# Reshaping a minibinder for a Nocardia toxin

Our target is a type II toxin-antitoxin system PemK/MazF family toxin from Nocardia.

Target sequence: MTPKQGQIWTSTSRLTNETTRVAIVDSDLIAQARQRVIVAPVRPIREVPTALQLLTATAPDGQAVAIYDLVIVAKDTLTEHVGDLSSDALEQVKVALRARFDL

Starting minibinder: NEAFEDLYLQFYSDLSLLAGDEQEKALMRAALEEALRLVRERVREAGSDDEEAILEIAREVFREVYRRAKREVERLRRERRRQ

A model of the two together, with the target as the first chain:
């Protein structure tokens, strides 16, 4: 099972067994080819600092994809595909990435 | 050692996902440094150079330090809600 950009997954730590919800940010080619992938945490909107709200994308159920806080995780810790970003939300991810990297 | 690197990278990822703002990221950085120091101390105290023993010490230290960091993050978040 290969994670794809715009999918929302549960990441389960091999160390602590704790779970975190993340959205896949890397391109499908990178996610397929590499053992580690870039993800963004999926957090309640209220937890997003006001100054960083432009570096987010809309996620289901009152959540946001925190593009300002990219994390690299092992692909095999992605244990459950739990949802998908809408096409509009995925476009917001791309806009936020451009803003983060001044592109 | 590849096994140790994988364990450390998992610990690093766990802390990265935990820390949500600059204050919490500072706690993460301190936790990373403390964990490595504590692993060195416990390996020295055990007096073993057996690879599996060293990995088990590291696993236990990383779990311990992560739990402490998580409690501190939760404490900071509670304090910010009161203000």
């Amino acid at each position: 099972m290969t994670p794809k950009q715009g999918q929302i997954w549960t990441s389960t730590s091999r160390l602590t067994n704790e779970t975190t919800r993340v959205a896949i940010v890397d391109s499908d080619l990178i996610a397929q080819a590499r053992q580690r992938v870039i993800v963004a945490p999926v957090r309640p909107i209220r937890e997003v600092p006001t100054a960083l709200q432009l570096l987010t994308a809309t996620a289901p159920d009152g959540q946001a994809v925190a593009i300002y806080d990219l994390v690299i995780v092992a692909k095999d810790t992605l244990t459950e595909h739990v949802g998908d970003l809408s096409s509009d939300a995925l476009e917001q991810v791309k806009v936020a990435l451009r803003a983060r990297f001044d592109l | 050692n590849e096994a140790f690197e994988d364990l450390y990278l998992q610990f690093y990822s766990d802390l990265s996902l935990l820390a949500g703002d600059e204050q919490e990221k500072a706690l993460m950085r301190a936790a990373l440094e403390e964990a490595l120091r504590l692993v060195r101390e416990r390996v020295r105290e055990a007096g073993s150079d057996d690879e599996e023993a060293i990995l088990e010490i590291a696993r236990e230290v990383f779990r311990e330090v992560y739990r402490r960091a998580k409690r501190e993050v939760e404490r900071l978040r509670r304090e910010r809600r009161r203000q």

Nothing here has been tested at the bench: every structure and every effect on binding is a model's prediction.

## 1. L7V + L9N

We begin in the binder's first helix with L7V + L9N, and get a predicted gain. Val7 only grazes target Leu15, and Asn9 rests against target Arg36, much as the leucines did. Elsewhere, binder Arg59 picks up a contact with target Leu15. That may help, though we cannot tell which mutation is responsible. This design becomes the parent sequence.

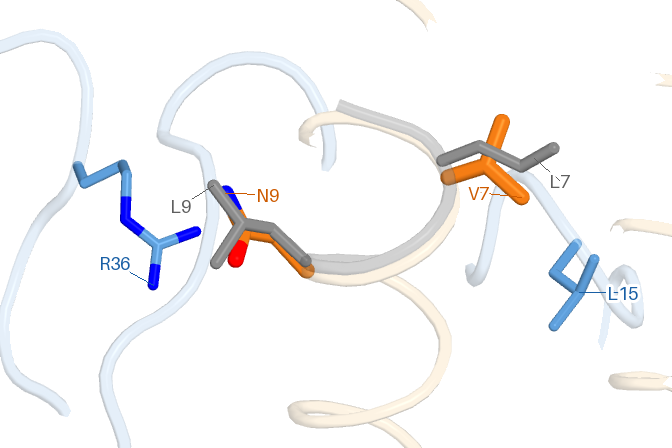
L7V + L9N beside target Leu15 and Arg36, with old side chains in gray, new ones in orange and target residues in blue. The close-ups each come from a single predicted structure, whose polar contacts are dashed; the text counts only contacts that most of the models share.

## 2. D14L + A19Q

Next comes D14L + A19Q, which ranks far lower. In the parent sequence, Asp14 on helix 1 hydrogen-bonds to target Ser13, while Ala19, in the following loop, makes a backbone hydrogen bond to target Arg43. The model cannot place the mutant reliably. Leucine's side chain cannot hydrogen-bond, so we might suspect position 14.

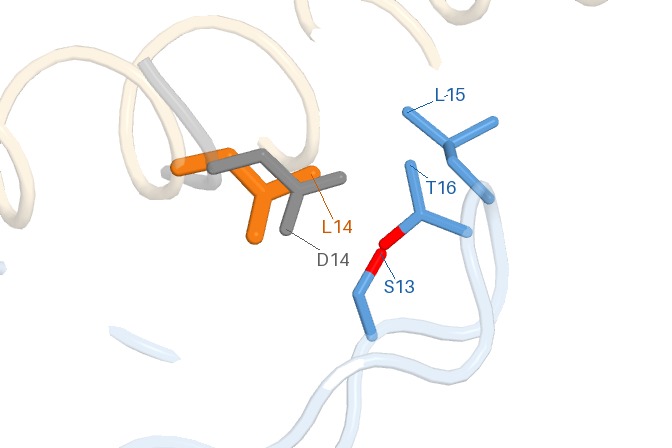
D14L with target Ser13, Leu15 and Thr16.

## 3. D14I + Y66R

With D14I + Y66R, we see a large predicted loss. Besides removing Asp14, this design gives up Tyr66 on helix 3, which lies against target Thr16 and Glu18 and hydrogen-bonds to the latter. You might expect arginine to suit that glutamate, but no dependable complex emerges.

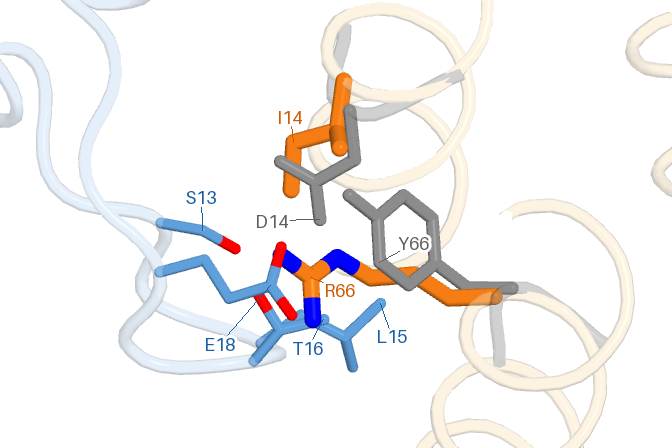
D14I + Y66R overlaid on the parent's pose, near target Ser13, Leu15, Thr16 and Glu18.

## 4. F11Y + G20L + Y66N

F11Y + G20L + Y66N is far less likely to bind, by the model. It adds a hydroxyl to a helix 1 ring touching target Leu15, replaces a flexible loop glycine near target Arg43, and removes the ring at binder position 66. Any of these could hurt, and with the docking uncertain, we have no new contacts to read.

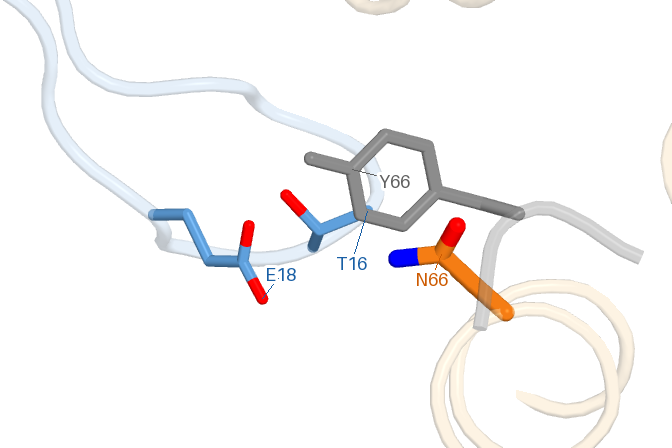
Y66N beside target Thr16 and Glu18.

## 5. S16R + Y66H

Now take S16R + Y66H, which ranks lower. On helix 1, Arg16 keeps serine's contact with target Val71, adding a salt bridge to target Asp69 and a hydrogen bond to the backbone of target Leu70. Binder His66 still meets target Thr16 but lets go of Glu18. Perhaps that loss outweighs the new bonds.

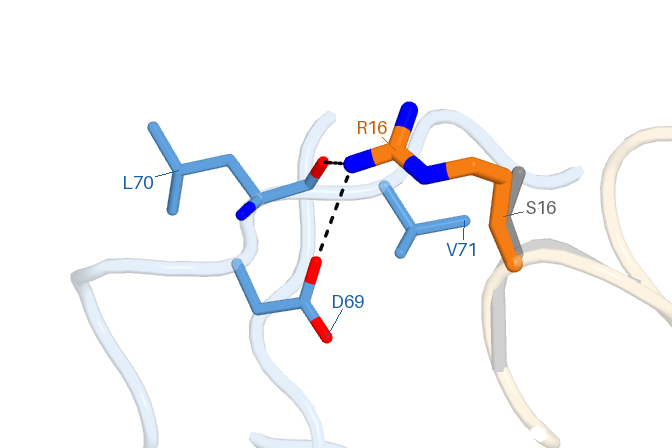
S16R with target Asp69, Leu70 and Val71.

## 6. F11L + Y66I

F11L + Y66I brings a predicted loss. Binder Leu11 hardly reaches target Leu15, where phenylalanine sat snugly. Binder Ile66 touches target Leu15 and Thr16 but misses Glu18, and binder Lys70 stops packing against that glutamate too. Both rings may supply reach that the smaller side chains lack.

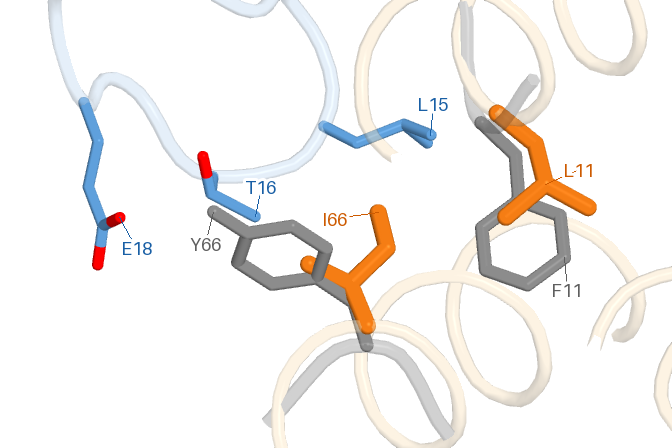
F11L + Y66I near target Leu15, Thr16 and Glu18.

## 7. L17F + G20R

The model finds L17F + G20R more likely to bind. On helix 1, Leu17 touched target Thr20, Pro41 and Val71; phenylalanine keeps those and extends to Val22, Val39 and Val73. The larger ring appears to fill this hydrophobic patch better.

In the loop, binder Arg20 forms a salt bridge with target Glu47 and lies along target Arg43, despite their like charges. Binder Ala19 loses its backbone hydrogen bond, and binder Lys70 its packing against target Glu18. We carry both mutations forward in the new parent sequence.

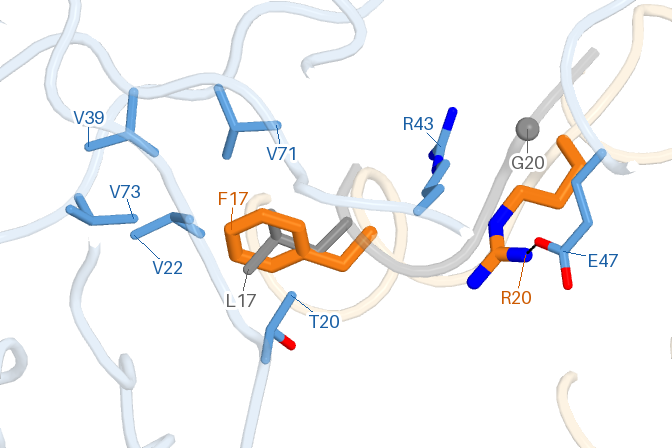
L17F + G20R among target Thr20, Val22, Val39, Arg43, Glu47, Val71 and Val73.

## 8. D21S + R59K

D21S + R59K leaves the ranking essentially unchanged. Loop position 21 has no lasting contact with either side chain, and Lys59 on helix 3 meets target Leu15 as arginine did. We keep the parent sequence.

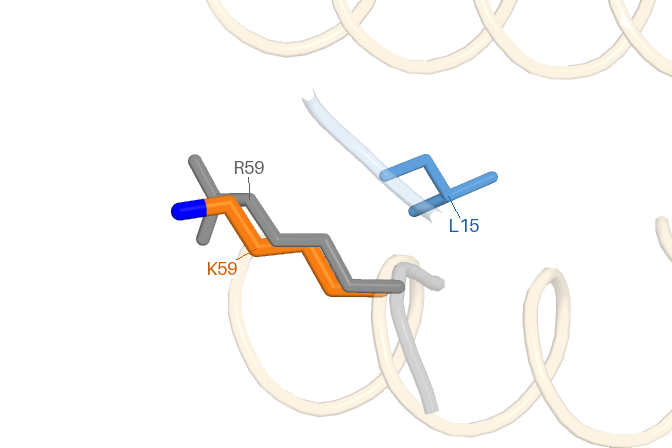
R59K next to target Leu15.

## 9. F17R + R20E + R59M

For F17R + R20E + R59M, the predicted loss is large. Binder Arg17 retains only target Thr20, plausibly because a charge suits the valine patch poorly. Binder Glu20 loses the contacts with target Arg43 and Glu47, while Met59 stays against target Leu15.

The whole binder shifts. Its Glu5 and Asp6 gain salt bridges to target Arg36, but its Asn9 leaves that residue, and its Gln10 and Ser13 lose their hydrogen bonds to the target backbone.

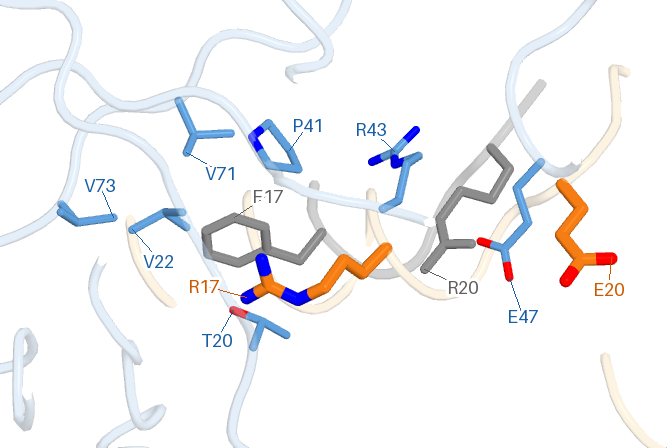
F17R + R20E with target Thr20, Val22, Pro41, Arg43, Glu47, Val71 and Val73.

## 10. S13Y + D14R + F17L

S13Y + D14R + F17L, all on helix 1, ranks far below the parent sequence. Binder Ser13, which hydrogen-bonds to the backbone of target Ile72, becomes bulky; position 14 reverses its charge; position 17 loses its ring. The model settles on no trustworthy arrangement, so we cannot divide the blame.

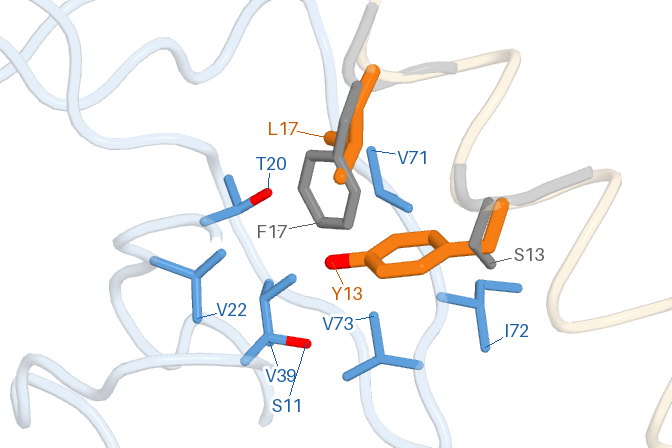
S13Y + F17L superimposed on the parent's pose, with target residues including Val22, Val71, Ile72 and Val73.

## 11. F17M + A19R

What about F17M + A19R? By the model, it is much less likely to bind. Binder Arg19 gains a salt bridge with target Asp69, which alanine only brushed. But Met17 loses target Val39 and Val73, suggesting that a flexible hydrophobic chain is a poor substitute for the broad ring.

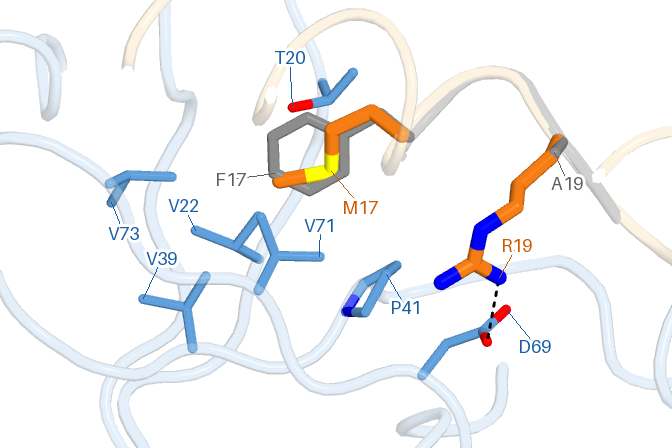
F17M + A19R with target residues including Val39, Asp69 and Val73.

## 12. Q10E + D14Y

Q10E + D14Y produces a large predicted loss. On helix 1, Glu10 keeps glutamine's contacts with target Ser13, Arg14 and Leu15, and adds a hydrogen bond to the Leu15 backbone. Binder Tyr14 trades aspartate's bond for hydrogen bonds along the backbone of target Ser11 to Ser13, and presses against target Glu18.

Meanwhile, binder Tyr66 loses its hydrogen bond to that glutamate. The interface looks richer overall, so the contacts do not explain this drop.

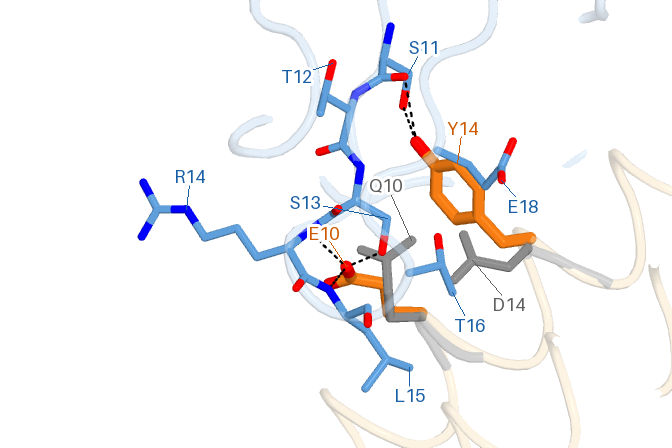
Q10E + D14Y along target Ser11 to Thr16, and Glu18.

## 13. D14L + F17E + K70R

We turn to D14L + F17E + K70R, which ranks much lower. The helix 3 mutation preserves the positive charge that paired with target Glu18. The others put a hydrocarbon where a hydrogen bond was, and an acid where the ring met the target's valines. These mismatches are plausible causes, though the model offers no reliable complex to inspect.

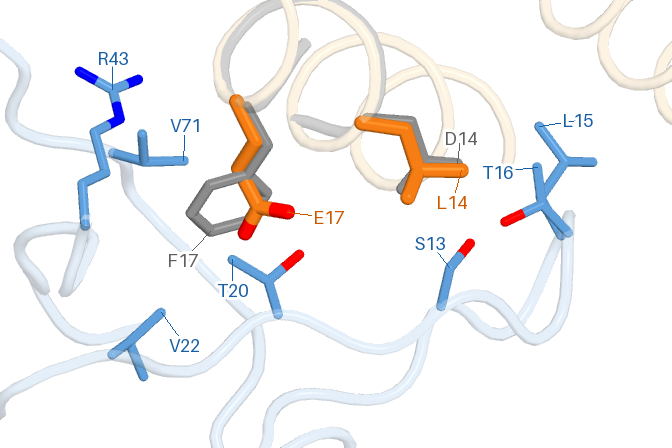
D14L + F17E laid over the parent's pose, near target residues including Ser13, Thr20, Val22 and Val71.

## 14. Q10E + F17L + A26R

Q10E + F17L + A26R gives a predicted loss. Binder Glu10 gains a salt bridge to target Arg14, while Arg26 on helix 2, like alanine, makes no stable contact. Binder Asp14 gains a hydrogen bond to target Thr16; at target Glu18, binder Lys70 regains packing and Tyr66 loses its hydrogen bond. The likeliest cost is Leu17, which reaches only target Thr20 and Val71.

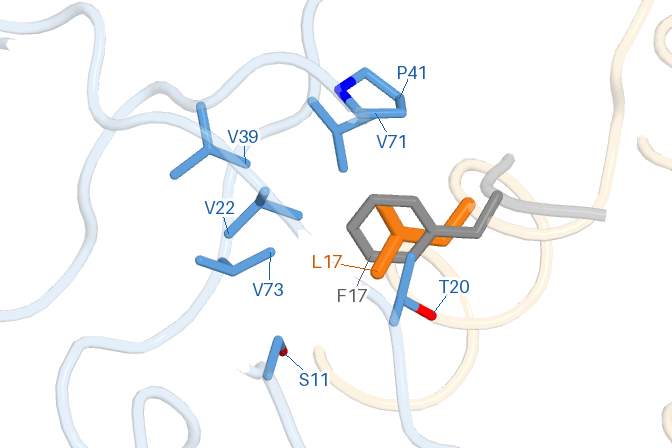
F17L with target residues including Thr20, Val22, Val39, Val71 and Val73.

## 15. D49G + A53V

With D49G + A53V, the prediction hardly moves. Neither loop position 49 nor position 53 on helix 3 engages the target steadily, before or after. The parent sequence stays.

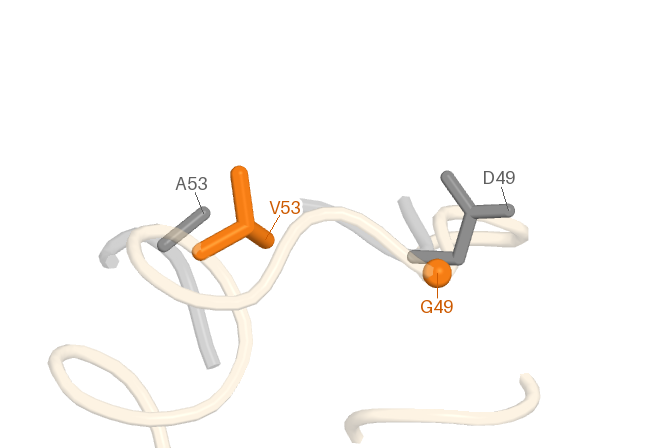
D49G + A53V, with no target residue near enough to draw.

## 16. F62Y + K70R

F62Y + K70R ranks about level with the parent sequence. Both helix 3 mutations preserve a role: Tyr62 still leans on target Leu15, and Arg70 still forms the salt bridge with target Glu18. Neither is carried forward.

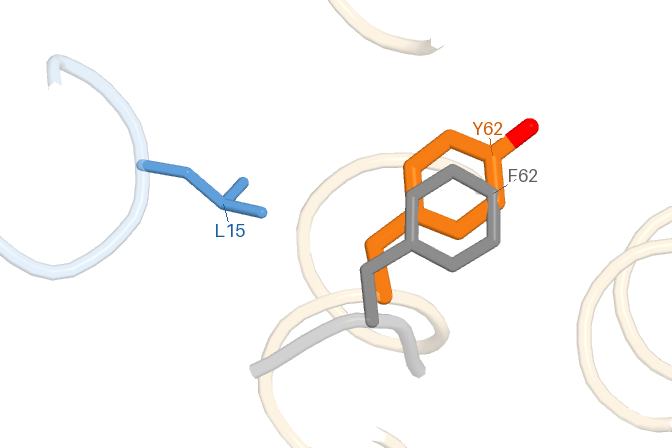
F62Y beside target Leu15.

## 17. L27V + R59E

L27V + R59E makes little predicted difference. Position 27 on helix 2 has no persistent contact either way. Binder Glu59 only skims target Leu15, which suggests that arginine's closer contact is dispensable here. We stay with the parent sequence.

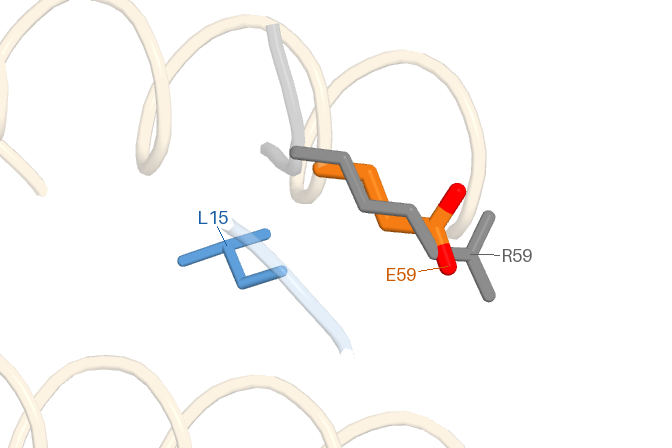
R59E near target Leu15.

## 18. Q10D + S13A + Y66F

Now Q10D + S13A + Y66F: this design ranks higher. Binder Asp10 exchanges glutamine's hydrogen bonds for a salt bridge and packing with target Arg14. Binder Ala13 gives up the bond to the backbone of target Ile72, and Phe66 stays against target Thr16 and Glu18 without tyrosine's hydrogen bond.

Binder Asp14 now also touches and hydrogen-bonds to target Thr16. Burying polar groups costs them their water, so the surrendered bonds may have been worth little. We cannot credit any one mutation, and all three enter the parent sequence.

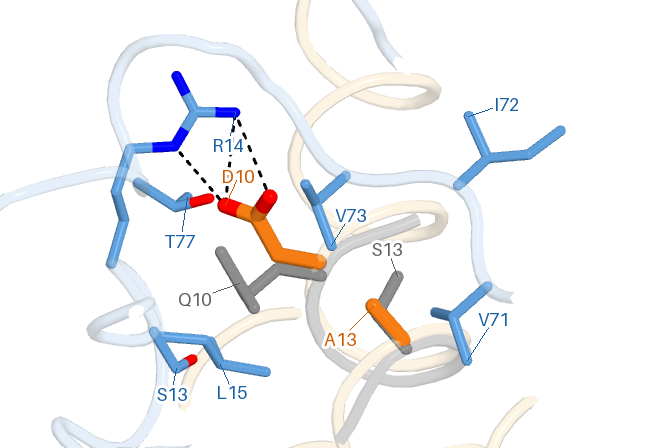
Q10D + S13A with target residues including Ser13 to Leu15 and Val71 to Val73.

## 19. F11W + R20Y

F11W + R20Y is, by the model, far less likely to bind. Binder Trp11, despite its size, makes only glancing contact with target Leu15, and Tyr20 loses arginine's hold on target Arg43 and Glu47. A new salt bridge from binder Asp6 to target Arg36 apparently cannot compensate.

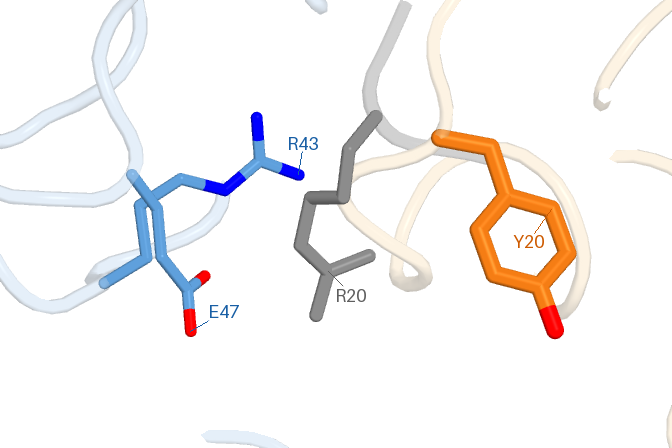
R20Y with target Arg43 and Glu47.

## What this target wants

Our best is design 18, carrying L7V + L9N + Q10D + S13A + L17F + G20R + Y66F. It ranks far above the start, and its interface is confidently predicted.

Final sequence: NEAFEDVYNDFYADLSFLARDEQEKALMRAALEEALRLVRERVREAGSDDEEAILEIAREVFREVFRRAKREVERLRRERRRQ

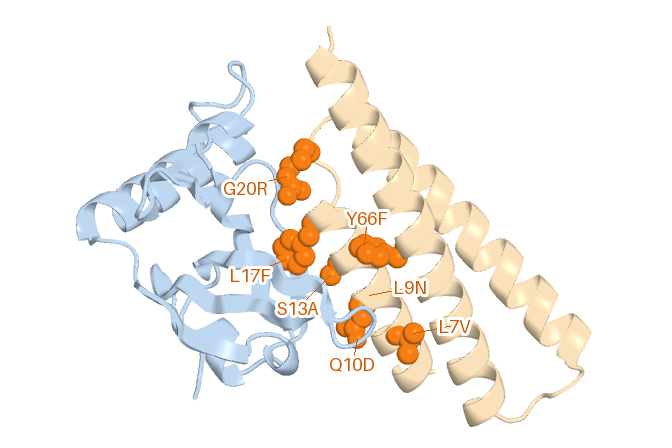
The whole final complex, with the target pale blue, the binder pale orange and side chains that differ from the start as orange spheres.

So what do the predictions favor? Our mutations always come in groups, so each lesson is an inference. The clearest is phenylalanine at binder position 17, spread across target Thr20, Val22, Val39, Pro41, Val71 and Val73. Next is a small, polar Asp14, hydrogen-bonding to target Ser13 and Thr16. Every design that replaces either ranks lower.

Around target Leu15, the favored binder keeps Phe11, an aromatic ring at position 62, and Arg63, which bonds to the backbone and is never varied. Binder position 66 does best with phenylalanine or tyrosine against target Thr16 and Glu18; the hydroxyl seems optional.

Complementary charges complete the modelled interface: binder Asp10, Arg20, Lys25 and Lys70 pair with target Arg14, Glu47, Asp69 and Glu18, respectively.

The predictions argue against charged or slimmer side chains at binder position 17, hydrophobic or bulky ones at 14, and giving up Phe11 or Arg20. Above all, they favor preserving the aromatic packing over trading it for an extra salt bridge.